Binder mutations against a PaaI family thioesterase

The target was a PaaI family thioesterase from Atribacterota.

Target sequence: MSTQKLEQLKRRFQEESFADLFRFSLLELKEGYARVRLEVDARFYNIFGVAHGGCIFALIDEAFELACNSHLEDAVAMSVQVNYIRPVKEASLIAEAKEVALTRKTGIYDIRVFSDGENSEETVAIARALCYRRLPKKEGE

Starting binder sequence: HYLSDSQFQGTEPVMRELLDEYSRRHSGPEAEEARRRMQEAIDMRDPDEFFDIFDEADGGELLFGS

Folding the sequences together gives this model.
Amino acid sequence: MSTQKLEQLKRRFQEESFADLFRFSLLELKEGYARVRLEVDARFYNIFGVAHGGCIFALIDEAFELACNSHLEDAVAMSVQVNYIRPVKEASLIAEAKEVALTRKTGIYDIRVFSDGENSEETVAIARALCYRRLPKKEGE
Amino acid sequence: HYLSDSQFQGTEPVMRELLDEYSRRHSGPEAEEARRRMQEAIDMRDPDEFFDIFDEADGGELLFGS
């Protein structure tokens, strides 16, 4: 059951035009967990010649979207708070989304962005995200 | 279901904003009762109850646009 949902979610990711726009790669997908990669180059630079916070946010949001929709319940984002820690230029960035808490109607996720390879211990950005889960009203309680 | 203080910290502002927007869009005795119940759920740190009430009262308009 959960394996079928994860395979369906992977197919929806592959068909997502927003993910194609950034050329995201899905590295890992499990219940409550996702890793997504963005290859940053000059296409994504801000006015200072480093990775635009908007592209880092898009990577964070994609990893969060996949992690929170990895359960049978569909979920939509309600808030994402991002702290940008380190600038990067040409880099292979990974966002890792981890579930922190899950209630009937909400999910809370931590996301960390880091460079692939030797610099993976240097954090590029962190985020805390909240989703709303689509569940029917609880009856008979 | 209650969240810990640190978990609820990020959730409470979202619930308050949704309640404020609901109040701007809906009026009358039923809306006033729903608002009161949603505020109670916020006070009790109960997001599941808040969203149960919100879903019923708003019909998905604010979160889903329909």

All structures and outcomes here were computational predictions, and none was tested by experiment.

Round 1. The p.His1Gln variant probably bound about as strongly as the starting design, by prediction. The mutation put a neutral amide in place of the imidazole at the binder's N-terminus. Neither version could be placed reliably on the target, so there were no contacts to compare, and the start remained the running best.

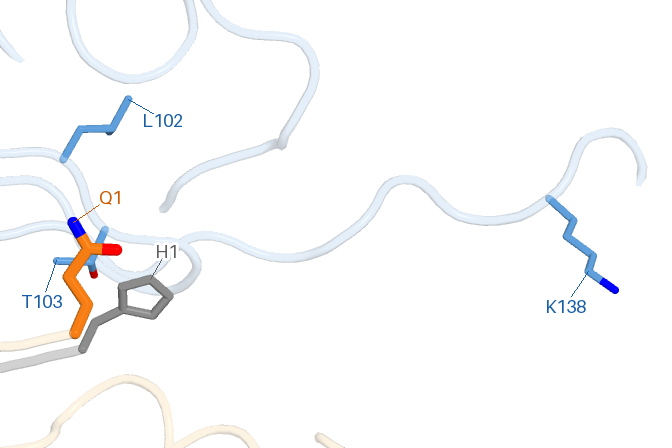
p.His1Gln, with the old side chain in gray, the new one in orange and target Leu102, Thr103 and Lys138 in blue. In every panel, a dashed line is a polar contact in that particular model; a bond that most other predictions lack is treated as absent in the text.

Round 2. In the model, p.Phe64Met likely made the binder neither tighter nor looser than the running best. An aromatic ring in the binder's C-terminal loop became a flexible thioether. The phenylalanine had no dependable placement to judge from, and the methionine found no consistent partner on the target. Phe64 was kept.

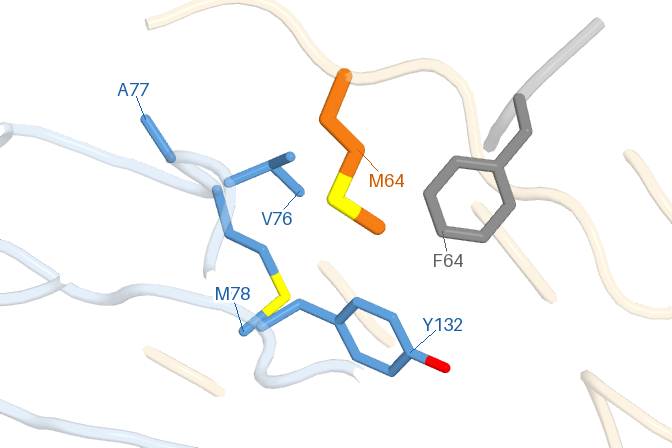
p.Phe64Met, with the old binder overlaid on the new pose and target Val76, Ala77, Met78 and Tyr132 drawn.

Round 3. p.Asp52Glu had no appreciable effect on predicted binding. It lengthened an acidic side chain in the binder's third helix by one methylene and preserved the charge. The binder's position on the target was uncertain both before and after, and the mutation was dropped.

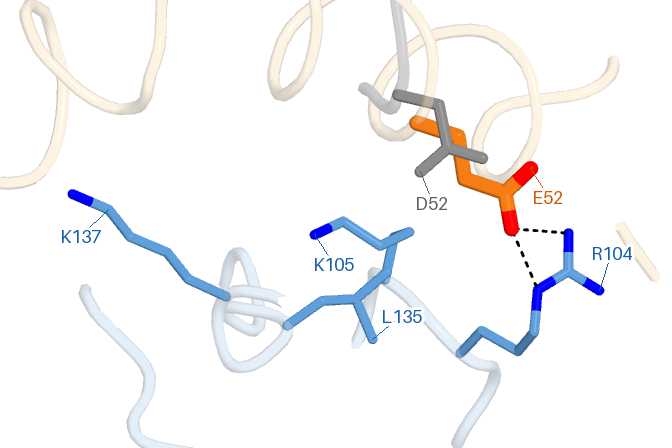
p.Asp52Glu, shown with target Arg104, Lys105, Leu135 and Lys137.

Round 4. p.Gly10Glu left the binder's predicted hold on the target far tighter than that of the running best. Where the glycine design had lacked a reliable pose, Glu10 in the binder's first helix formed a salt bridge with target Arg128 and lay against both that arginine and target Leu130. The charge pair plausibly anchored the helix on the target's strands. Replacing glycine, whose flexibility makes helix formation costly, may also have steadied the helix itself. This variant became the running best.

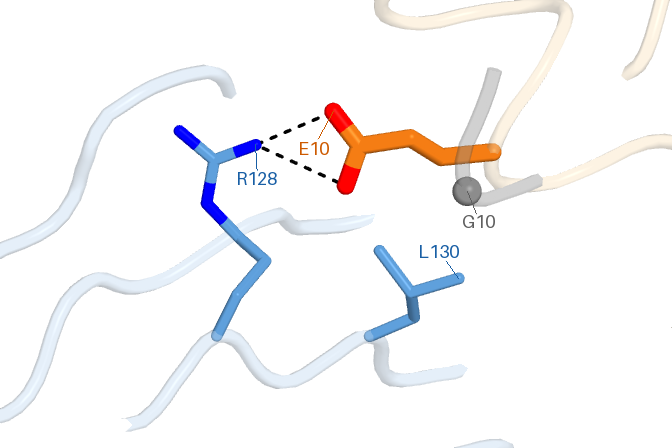
p.Gly10Glu, shown with target Arg128 and Leu130.

Round 5. The p.Val14Leu variant was predicted to bind about as strongly as the running best. Val14, in the binder's first helix, rested on target Met78, and leucine extended the contact to target Ser79 and Leu130. Binder Thr11 also met Leu130, while binder Asp52 lost its salt bridge to target Lys105. The gains and the loss may have offset each other, and Val14 stayed.

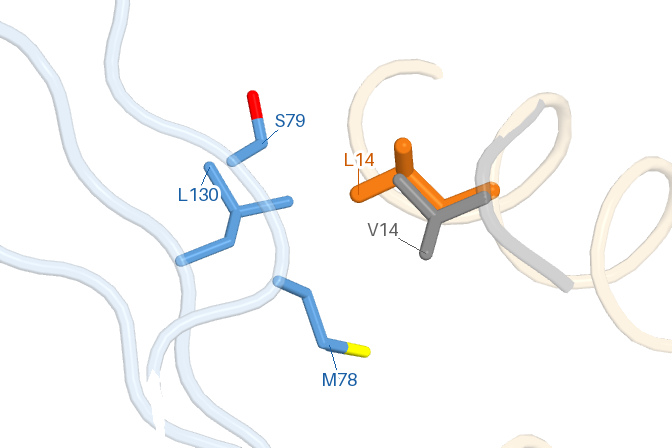
p.Val14Leu, shown with target Met78, Ser79 and Leu130.

Round 6. As modelled, p.Val14Ile likely made the binder neither tighter nor looser than the running best. Isoleucine, like leucine, added target Ser79 and Leu130 to the Met78 contact, and binder Thr11 again met Leu130. This time no salt bridge was lost, which suggested that the extra hydrophobic bulk was simply worth little here. Valine was retained.

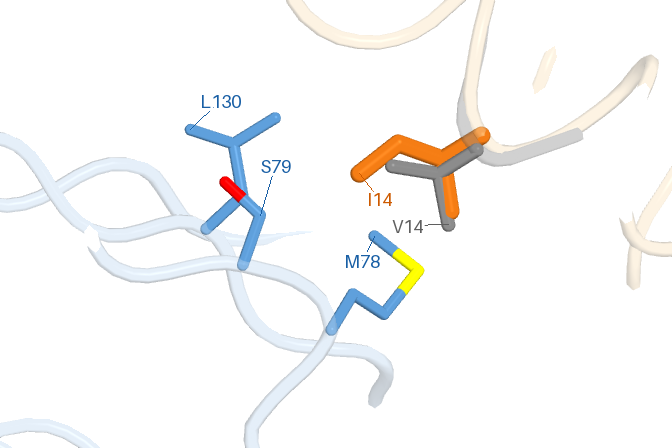
p.Val14Ile, shown with target Met78, Ser79 and Leu130.

Round 7. p.Asp48Tyr weakened predicted binding. Asp48, in the binder's third helix, had hydrogen-bonded to target Thr103 and to the backbone of target Arg104 and Lys105, nestling against the latter two. Tyrosine only leaned on Thr103. Binder Thr11, Phe54 and Asp55 gained contact with target Leu130, Tyr132 and Lys105, respectively, but binder Asp52 lost its salt bridge to Lys105. The added packing apparently could not replace a small carboxylate fitted to the polar groups of this target loop. The mutation was discarded.

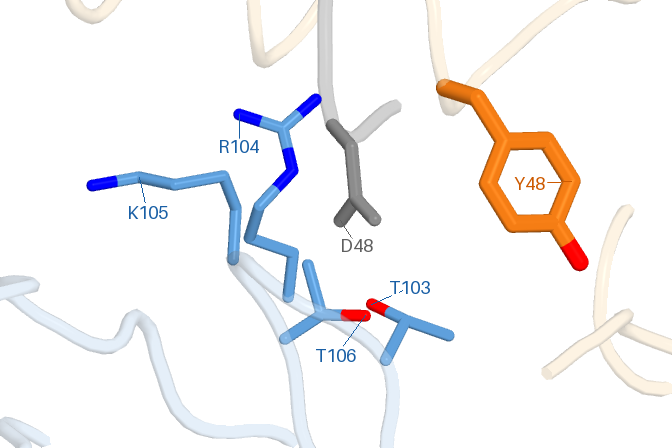
p.Asp48Tyr, shown with target Thr103, Arg104, Lys105 and Thr106.

Round 8. p.His26Ser left the computed hold on the target tighter than that of the running best. Position 26 lay in a binder loop, and neither histidine nor serine made lasting contact with the target. Elsewhere, binder Phe54 settled against target Tyr132 and binder Ser66 gained a backbone hydrogen bond to target Arg134, while the salt bridge from binder Asp52 to target Lys105 disappeared. Local contacts did not explain the gain, although a small polar residue in the loop might have let the helices sit differently. The mutation was carried forward with p.Gly10Glu.

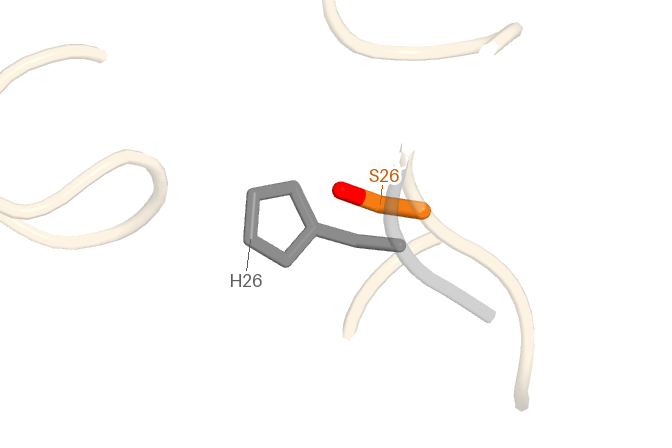
p.His26Ser, with no target residue near enough to be drawn.

Round 9. The p.His1Gln variant, now built on Glu10 and Ser26, probably bound as strongly as the running best in the model. Histidine and glutamine alike only grazed target Leu102 and Thr103. The binder's first residue thus seemed too peripheral for this exchange to matter, in agreement with round 1, and His1 stayed.

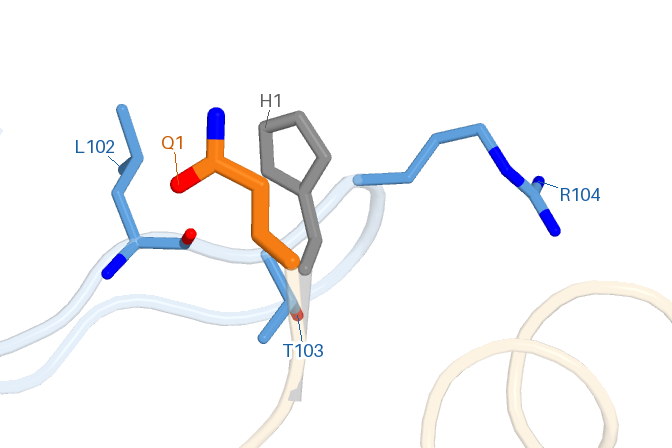
p.His1Gln, shown with target Leu102, Thr103 and Arg104.

Round 10. p.Asp55Glu likely made the design a tighter binder than the running best, according to the prediction. Asp55, in the binder's third helix, had formed a salt bridge with target Lys105 and a hydrogen bond with target Tyr132. Glutamate kept both, and its packing shifted from Tyr132 to target Arg134. The extra methylene may have placed the carboxylate more comfortably between the two basic target residues. The mutation joined the running best.

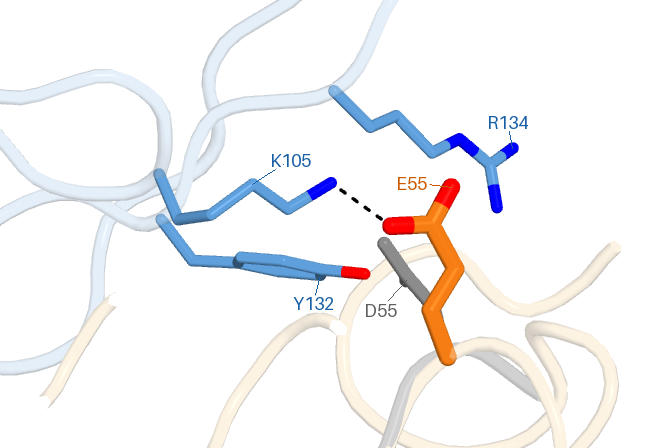
p.Asp55Glu, shown with target Lys105, Tyr132 and Arg134.

Round 11. p.Phe51Met greatly weakened predicted binding. From the binder's third helix, Phe51 had pressed against target Met78, Lys105, Thr106 and Tyr132, whereas methionine reached only Lys105 and Tyr132. Binder Glu55 also came away from target Arg134, and binder Phe64 from target Asp74 and Ala75. The broad, rigid ring probably filled the space between the target's strands and loop, supporting nearby contacts in a way that a slender chain could not. Phe51 was kept.

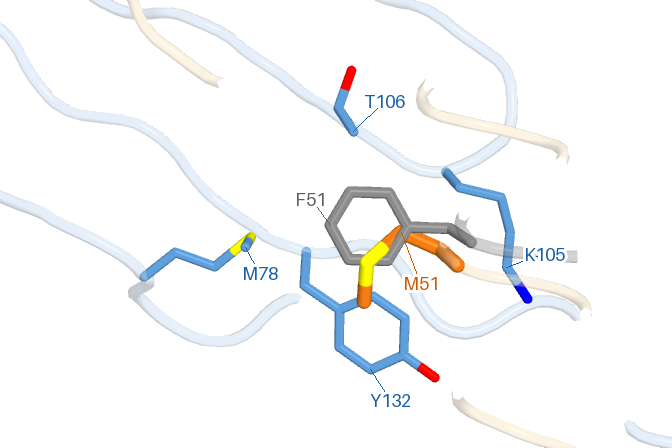
p.Phe51Met, shown with target Met78, Lys105, Thr106 and Tyr132.

Round 12. p.Glu55Lys left the modelled hold far looser than that of the running best. The salt bridge to target Lys105, the hydrogen bond to target Tyr132 and the contact with target Arg134 all vanished, leaving a lysine that merely brushed Tyr132. Binder Phe64 also lost target Asp74, Ala75 and Arg134. A positive charge facing a lysine and an arginine was presumably repelled, which may have unsettled the binder's C-terminal loop as well. Glu55 stayed.

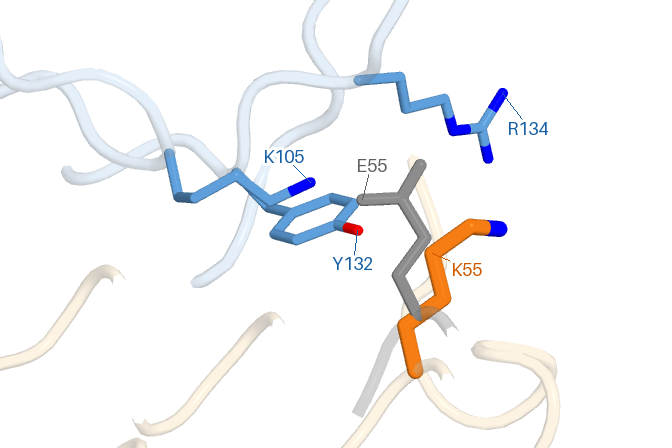
p.Glu55Lys, shown with target Lys105, Tyr132 and Arg134.

Round 13. The p.Phe54Val variant was predicted to bind less strongly than the running best. Phe54, in the binder's third helix, had lain against target Tyr132, but valine made no stable contact. Binder Glu55 picked up packing with Tyr132, while binder Phe64 parted from target Asp74 and Ala75. Valine was probably too short to reach the tyrosine ring, and its beta-branched shape may have suited the helix less well. The mutation was not kept.

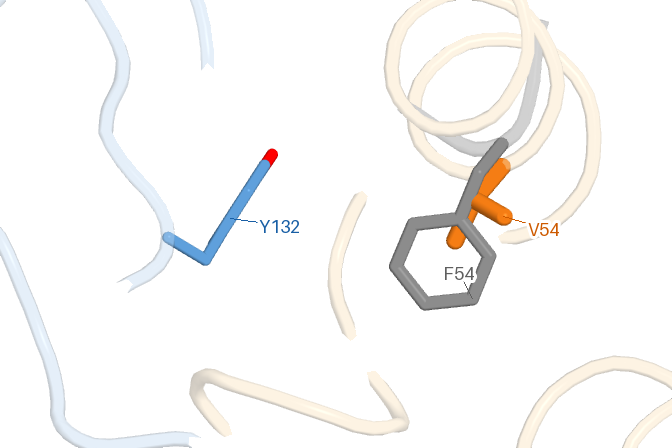
p.Phe54Val, shown with target Tyr132.

Round 14. By computation, p.Gln7Thr likely made the design a far looser binder than the running best. Gln7, in the binder's first helix, had rested on the target strand residue Ile108, whereas threonine touched the target loop residue Thr103. Binder Glu10 moved its packing from target Arg128 to Ile108, and binder Thr11 from target Leu130 to Thr106. Together these changes suggested that the helix had slipped along the surface without the longer, unbranched glutamine. Gln7 was retained.

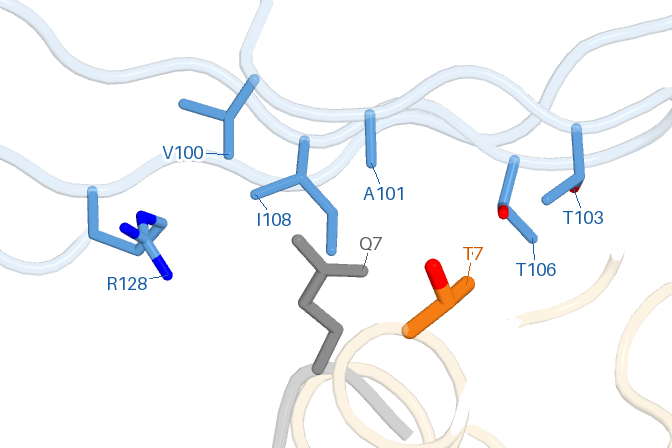
p.Gln7Thr, shown with target Val100, Ala101, Thr103, Thr106, Ile108 and Arg128.

Round 15. p.Asp48Glu sharply weakened predicted binding. Glutamate kept the hydrogen bonds to target Thr103 and the backbone of Arg104 and Lys105, and it traded packing against Arg104 for a salt bridge. In the binder's first helix, Gln7 gained hydrogen bonds to target Thr103 and Thr106, Glu10 shifted its packing from target Arg128 to Leu130, and Thr11 lost Leu130. These contacts did not readily explain so large a loss. One possibility, also consistent with the tyrosine in round 7, was that a residue longer than aspartate altered how the binder sat against this loop. Asp48 stayed.

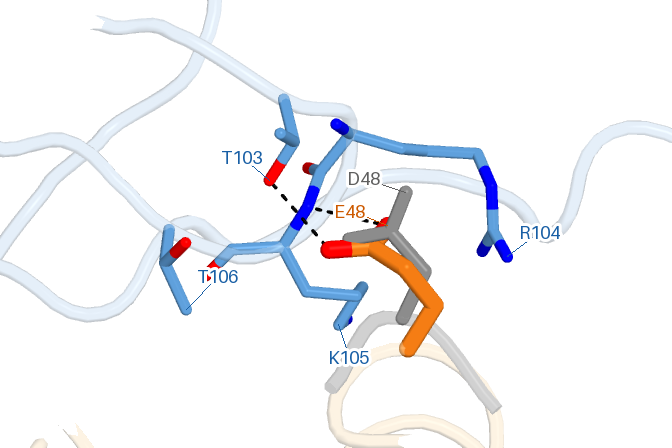
p.Asp48Glu, shown with target Thr103, Arg104, Lys105 and Thr106.

Round 16. p.Phe64Asn left the expected hold on the target looser than that of the running best. Phe64, in the binder's C-terminal loop, had covered target Asp74, Ala75, Val76, Tyr132 and Arg134. Asparagine made only glancing contact with Arg134, and binder Glu55 lost its packing there. A small polar amide probably could not bury this stretch of strand surface as the ring had. The neutral result for methionine in round 2 came before the design had a reliable pose, so it said little about this contact. Phe64 was kept.

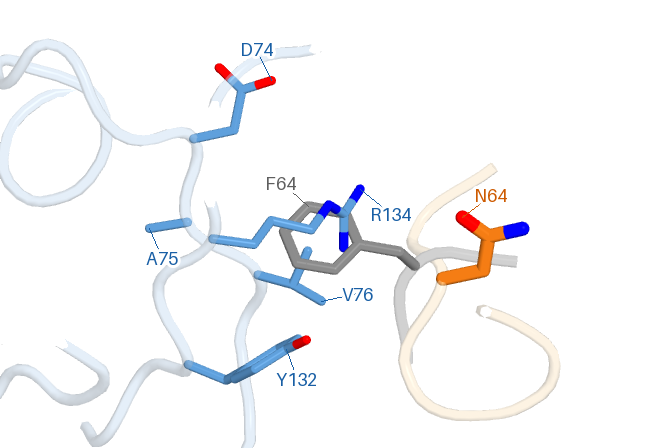
p.Phe64Asn, shown with target Asp74, Ala75, Val76, Tyr132 and Arg134.

Round 17. The p.Gln7Trp variant probably bound far less strongly than the running best, as modelled. Tryptophan gave up glutamine's contact with target Ile108, lying instead against target Thr103 and hydrogen-bonding to target Thr106. Binder Leu3 lost its own contact with Thr103, perhaps crowded out by the indole, while binder Gly59 gained a backbone hydrogen bond to target Arg134. Both a smaller and a larger residue had now left Ile108 and fared badly, which pointed to a need for glutamine's particular reach and shape. The mutation was dropped.

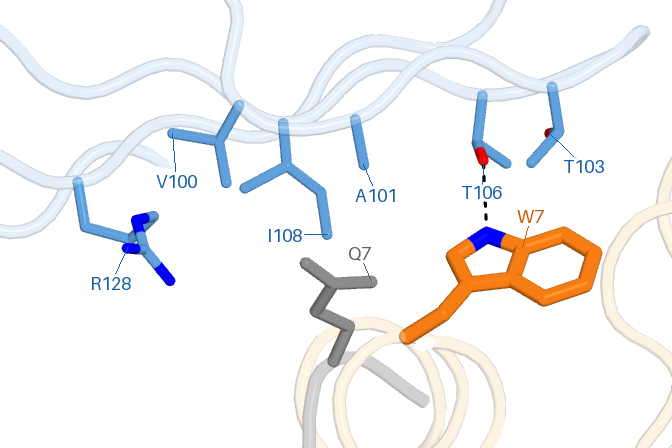
p.Gln7Trp, shown with target Val100, Ala101, Thr103, Thr106, Ile108 and Arg128.

The best design overall was p.Gly10Glu + p.His26Ser + p.Asp55Glu. It was predicted to bind far better than the start, with a confidently modelled interface.

Final binder sequence: HYLSDSQFQETEPVMRELLDEYSRRSSGPEAEEARRRMQEAIDMRDPDEFFDIFEEADGGELLFGS

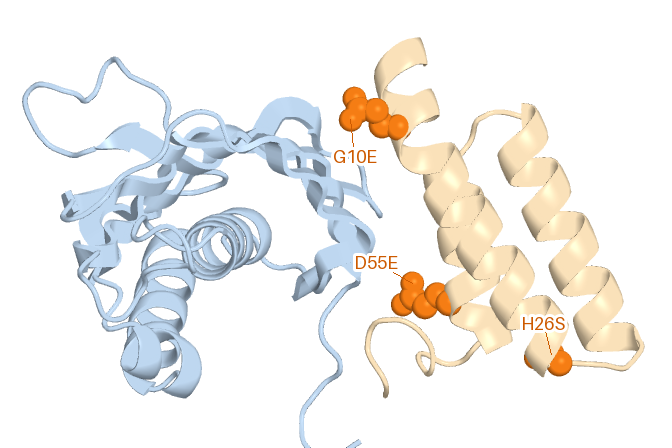
The whole final complex, with the target in pale blue, the binder in pale orange and the side chains that differ from the start as orange spheres.

Against this target, the predictions favored acidic side chains facing its basic residues, arranged around an aromatic center. On the binder's first helix, they favored glutamate at 10 to pair with target Arg128, and glutamine at 7 against target Ile108. Binder position 14, over target Met78, accepted valine, leucine and isoleucine about equally. On the third helix, they favored a short aspartate at 48 for the target loop from Thr103 to Lys105, and a longer glutamate at 55 for target Lys105, Tyr132 and Arg134. Phenylalanines at binder positions 51, 54 and 64 gathered around target Tyr132, with Phe51 also reaching target Met78 and Phe64 covering target Asp74 to Val76. Away from the interface, serine was preferred to histidine at binder position 26, for reasons that remained unclear.

The predictions disfavored glycine at binder position 10, a positive charge at 55, threonine or tryptophan at 7, and glutamate or tyrosine at 48. Once the pose was established, they also disfavored each smaller, non-aromatic replacement tried for the three phenylalanines. Side-chain length had to be judged site by site, since the same change from aspartate to glutamate improved predicted binding at 55 and greatly weakened it at 48, even with a new salt bridge.